Target, a bacterial YCII-related domain-containing protein: MKYVLMFVDTEEYAKELEALSPAELEDVYQRVNQWFIDHAAKIRNSGSKLQGASSATTVRLDGPEPVTTDGPFMEGKEVISGFTEIEVENLDEALRMVKTWPACPVVEIRPVES

Starting nanobody, numbered sequentially along the chain: QVQLVESGGGLVQVGGSLRLSCVVSGSIANIDTMGWYRQAPGKRREMVADISKGGSTDYAGSVKGRFTISRDNAKKTSYLQMNNVKPEDTGVYYCRLSWWFDYWGQGTQVTVSS

Here is the predicted structure of the unmutated complex.
Amino acid sequence: MKYVLMFVDTEEYAKELEALSPAELEDVYQRVNQWFIDHAAKIRNSGSKLQGASSATTVRLDGPEPVTTDGPFMEGKEVISGFTEIEVENLDEALRMVKTWPACPVVEIRPVES
Amino acid sequence: QVQLVESGGGLVQVGGSLRLSCVVSGSIANIDTMGWYRQAPGKRREMVADISKGGSTDYAGSVKGRFTISRDNAKKTSYLQMNNVKPEDTGVYYCRLSWWFDYWGQGTQVTVSS
């Protein structure tokens, strides 16, 4: 079964990262790198880390003409900061994998339509 | 630990050629962009060349047509071919890898002499 993992930053986590020394931040990077290495066989698309929500552009297509606005499609305290696609047997396996994630405090597991 | 090891720096005559290499030491889960940056004495570090995983390249205007970046994805290695070098090309050249995070090398000195 395929799932997209959506990594989510909170305001509190973003502030924690800004407060880290370069050495502490490098340690976070190493733990994340190791998590991807440890689960490489289950990862179908390594995904990307995204820039902050202020860099987003939203286009709405549900009216008579397209409307383009600066910013994320939903303003909130929880912000998507990255994604990856995994393939595992079931949700229980996805949960075991995600529970070892070493960084941002929230991960959404979304099944891929097939 | 992930380390980037630059090689190929040194002394080169004006109009000459030099080839820089950057090899990844250690395990890294993925690499999207490989690049080269340089810093001349008293100046800020500047981008020289970038190459994406798919082979798309970008160059600083000052080196376009003279420098060529390439990569070997299987060896996790990037190369900077420097042709027709100028005194302005003197500086420390830094390798960069990026995907989820940025990794930087320690730098290799290039000195262009007349």

All structures and binding outcomes here were predicted by computation, and none was measured.

Trial 1 introduced W100D/F101Y, and predicted binding deteriorated sharply from the starting baseline. In CDR3, W100 had nestled among target F7, V32, F36, S48, K49, G82 and W101, while binder F101 lay against target Y29 and V32. The variant could not be placed reliably, plausibly because a small, charged aspartate suits that largely nonpolar pocket poorly.

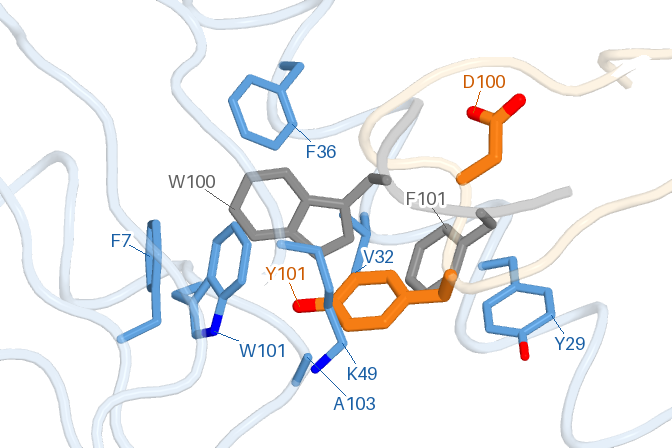
W100D/F101Y near target F7, Y29, F36 and W101, with old side chains gray, new ones orange and target residues blue. Here and below, any dashes link polar atoms that lie close in one sampled model; the text follows the consensus of the predictions, so the two can differ.

Trial 2, F101L/Y103G, had much lower predicted affinity and no dependable pose. Binder Y103, also in CDR3, had only grazed target Y29 and N33, but removing both rings may have left too little surface against that helix.

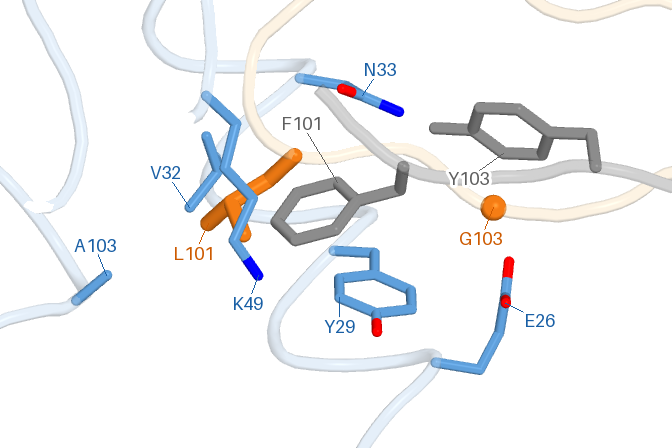
F101L/Y103G near target Y29, V32 and N33.

Given W99Q/F101V in trial 3, the model expected diminished binding. In CDR3, W99 had rested on target F36 and S46 and hydrogen-bonded to the target G47 backbone; glutamine offered only a hydrogen bond to target S46. Valine kept the partners of binder F101, so the lost tryptophan packing is a likely, though unisolated, cause.

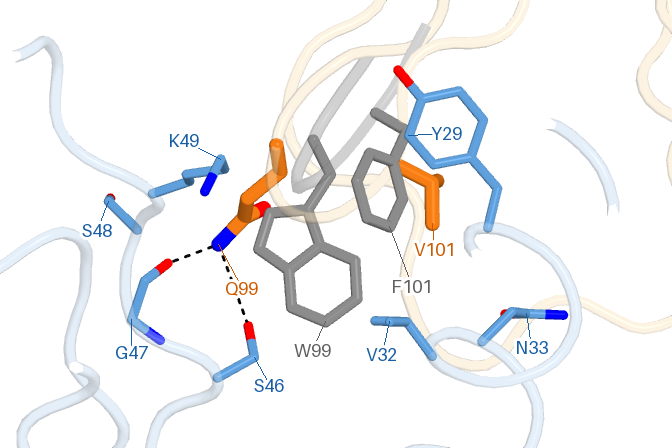
W99Q/F101V near target Y29, V32, S46 and G47.

The I28L/D102G variant of trial 4 was predicted to be a far weaker binder than the baseline. I28 in CDR1 had merely brushed target N33 and I37, as D102 in CDR3 had target Y29. Such light contacts do not explain why no reliable pose emerged.

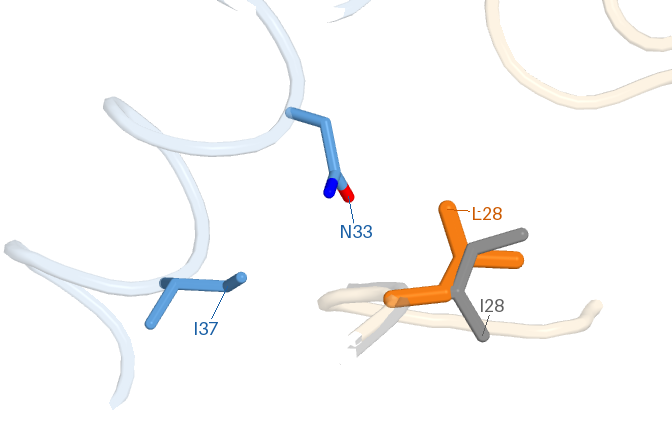
I28L near target N33 and I37.

Trial 5 introduced I28Y/W100I, and predicted binding deteriorated greatly, leaving the pose uncertain. Isoleucine is nonpolar but much smaller than tryptophan, so hydrophobicity alone may not satisfy the pocket. The added bulk at binder position 28 could also have contributed.

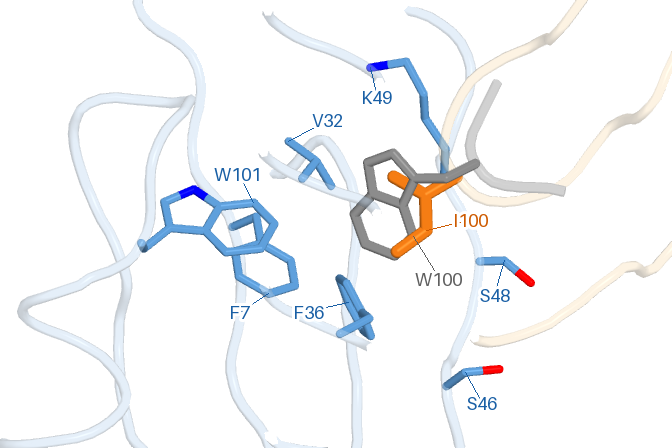
W100I near target F7, V32, F36 and W101.

Trial 6, S27T/F101L, had lower computed affinity. In CDR1, threonine kept serine's backbone hydrogen bond to target N33 and added contact with target I37, while leucine covered target Y29, V32 and N33. However, binder N30 left target S46 and binder W100 left target V32, losses that may have outweighed the gains.

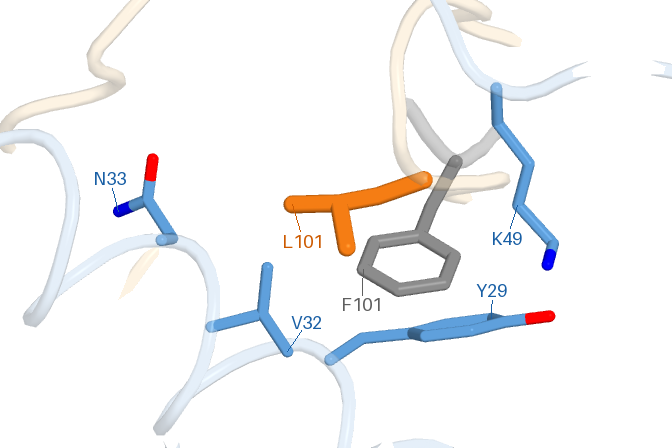
F101L near target Y29, V32 and N33.

Given N30G/K53S in trial 7, the model expected essentially unaltered binding, and the starting design remained the baseline. Glycine gave up the contact between CDR1's N30 and target S46, and neither residue at CDR2 position 53 engaged the target steadily. Both original side chains seemed dispensable, though new contacts elsewhere may have compensated.

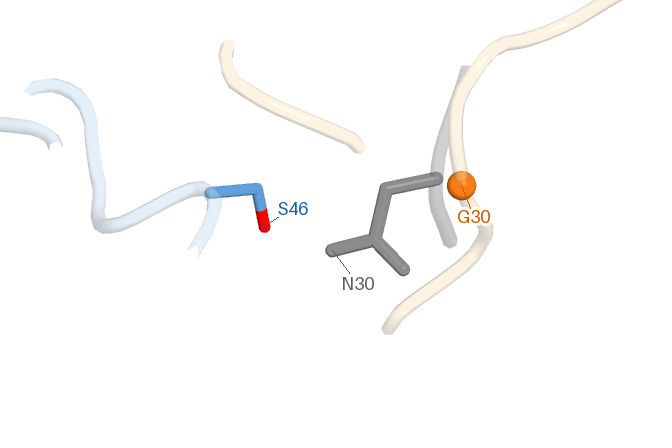
N30G near target S46.

The F101G/Y103W variant of trial 8 was a stronger predicted binder and became the baseline. Glycine surrendered the packing against target Y29 and V32, but tryptophan settled onto target Y29, Q30 and N33. Binder V2 also gained a backbone hydrogen bond to target Q30. Removing the phenyl ring may have let neighboring residues approach the helix more closely.

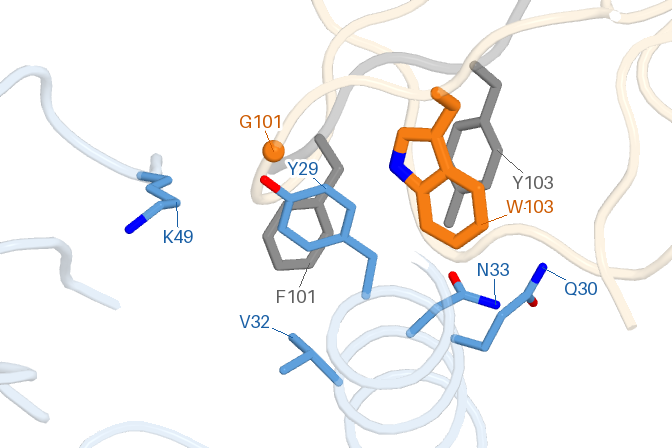
F101G/Y103W near target Y29, Q30, V32 and N33.

Trial 9 introduced A29K/D102Y, and predicted binding fell far below the new baseline, with no trustworthy pose. In CDR1, A29 had made a backbone hydrogen bond to target N33 and touched target F36 and I37. Lysine's charge may be unwelcome on that nonpolar patch, although the new ring at binder position 102 could also have interfered.

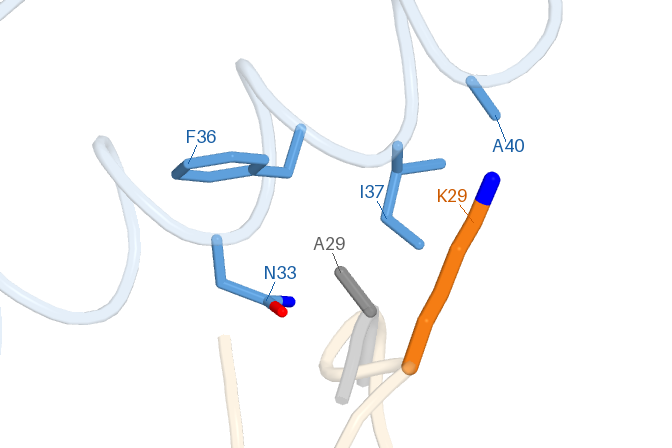
A29K laid onto the earlier design's pose, near target N33, F36 and I37.

Trial 10, G101S/W103V, had lower predicted affinity. Serine hydrogen-bonded to the target L25 backbone and touched target V28 and Y29, while valine traded target Q30 and N33 for target E26. Binder W100 lost target F36, suggesting that the loop had shifted along the helix at the pocket's expense.

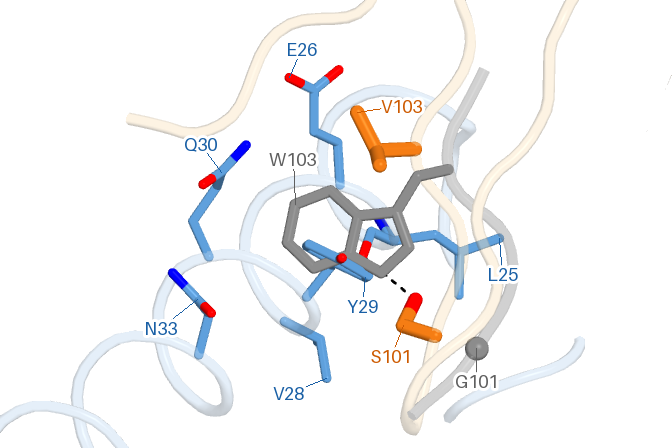
G101S/W103V near target L25, E26, Y29 and Q30.

Given S27I/A29L in trial 11, the model expected about the same binding, so neither mutation was kept. Both positions retained their backbone hydrogen bonds to target N33. Contact with target I37 passed from binder position 29 to 27, apparently an even exchange.

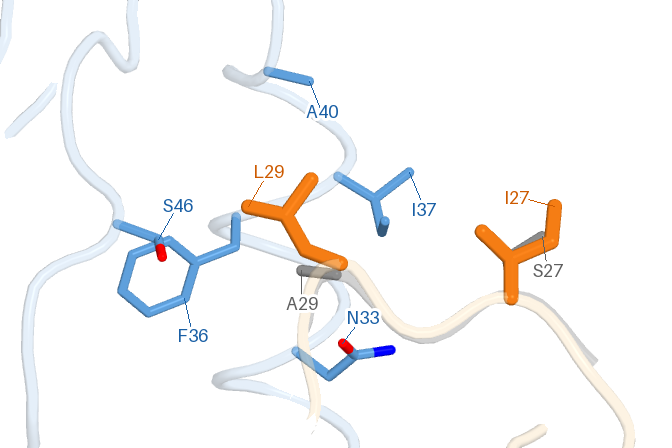
S27I/A29L near target N33, F36 and I37.

The W99L/W100V variant of trial 12 was a much weaker predicted binder, with no settled placement. The tryptophans had covered target F36 and S46 and filled the adjoining pocket. Smaller aliphatic side chains probably could not replace those broad rings.

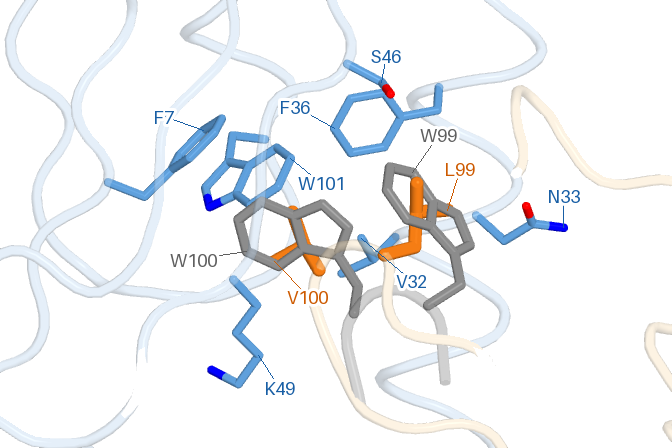
W99L/W100V near target F7, F36, S46 and W101.

Trial 13 introduced A29L/W103Y; predicted binding improved, and both mutations entered the baseline. Leucine gave up alanine's contacts with target N33 and I37 but kept target F36 and reached target I43. The restored tyrosine lay against target Y29 and Q30 and hydrogen-bonded to the former's backbone. Binder W100 added target F83 and a hydrogen bond to the target S46 backbone. Since A29L had brought no net gain alongside S27I, its value may depend on its neighbors.

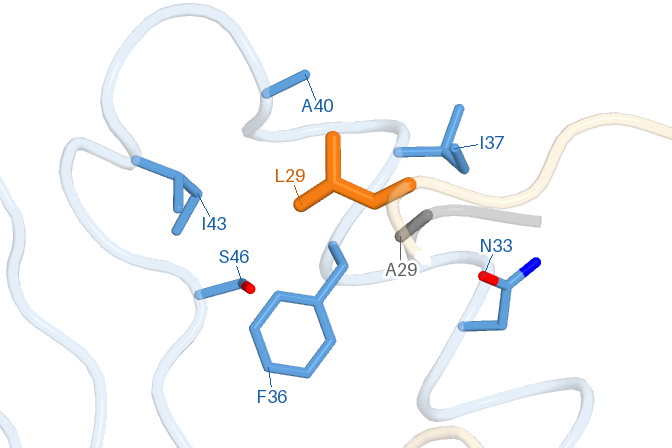
A29L near target F36, I37 and I43.

Trial 14, S27A/G101D, had lower computed affinity than this baseline. Alanine preserved serine's contacts, and aspartate gained packing on target Y29 and a salt bridge to target K49. Yet binder W99 and W100 lost their hydrogen bonds to target N33 and S46, respectively. The salt bridge may not have repaid the disturbance to the loop.

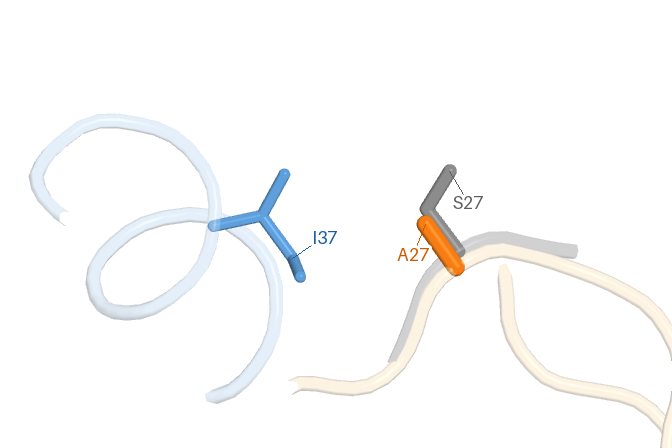
S27A near target I37.

Given L29Y/D102N in trial 15, the model expected little change in binding, and the baseline stood. Tyrosine spread over target F36, I37, A40 and S46 and regained the backbone hydrogen bond to target N33, while asparagine, like aspartate, only skimmed target Y29. Contacts lost by binder S27, I28 and W99 may have canceled the gain.

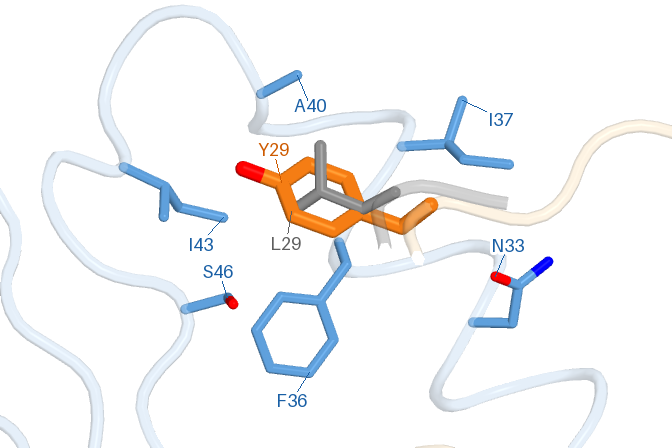
L29Y near target F36, I37, A40 and S46.

The G101V/Y103M variant of trial 16 was a weaker predicted binder. Valine pressed against target Y29, V32 and N33, while binder W100 lost target V32. Methionine kept tyrosine's packing but not its hydrogen bond. Either crowding by valine or the missing hydroxyl could account for the decline.

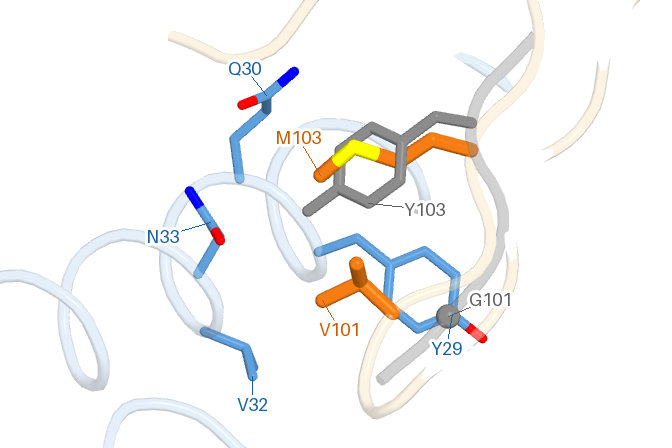
G101V/Y103M near target Y29, Q30, V32 and N33.

Trial 17 introduced W100Y/Y103S, and predicted binding deteriorated severely, with no convincing pose. Tyrosine is aromatic but may underfill the tryptophan's pocket, and serine lacks the ring that had covered target Y29 and Q30. The two effects could not be separated.

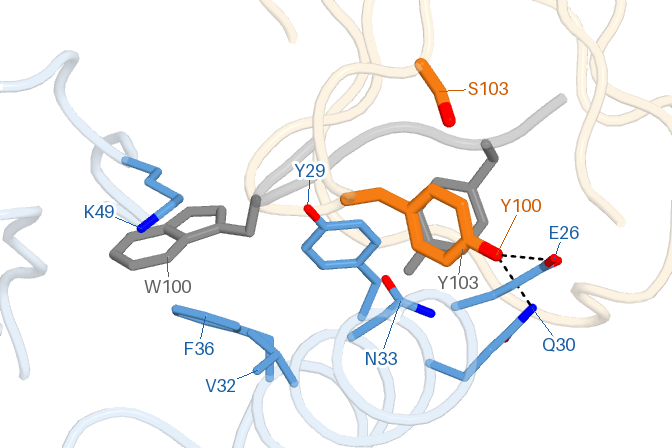
W100Y/Y103S near target Y29, Q30, V32 and F36.

The best design came from trial 13. It differed from the start only by A29L/F101G, yet was predicted to bind far better.

Final sequence: QVQLVESGGGLVQVGGSLRLSCVVSGSILNIDTMGWYRQAPGKRREMVADISKGGSTDYAGSVKGRFTISRDNAKKTSYLQMNNVKPEDTGVYYCRLSWWGDYWGQGTQVTVSS

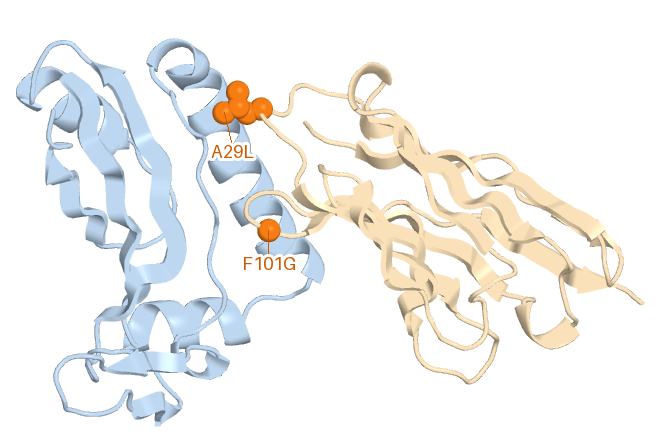
The final complex, with the target pale blue, the binder pale orange and the A29L/F101G changes as orange spheres.

The predictions favored a binder anchored by W100 in the pocket around target F7, V32, F36 and W101, with binder W99 alongside on target F36 and S46. They also favored glycine at binder position 101 and an aromatic ring at 103 against target Y29 and Q30. In CDR1, they favored a backbone hydrogen bond from position 27 to target N33 and an uncharged side chain at 29, such as leucine, against target F36.

Because mutations came in pairs, these preferences remain inferences. The predictions argued most strongly against replacing binder W100, and also against shrinking W99, removing the ring at 103, restoring a side chain at 101, placing lysine at 29 or altering I28. Extra contacts, even a salt bridge, did not improve predicted binding in several variants where the tryptophans lost some of their own.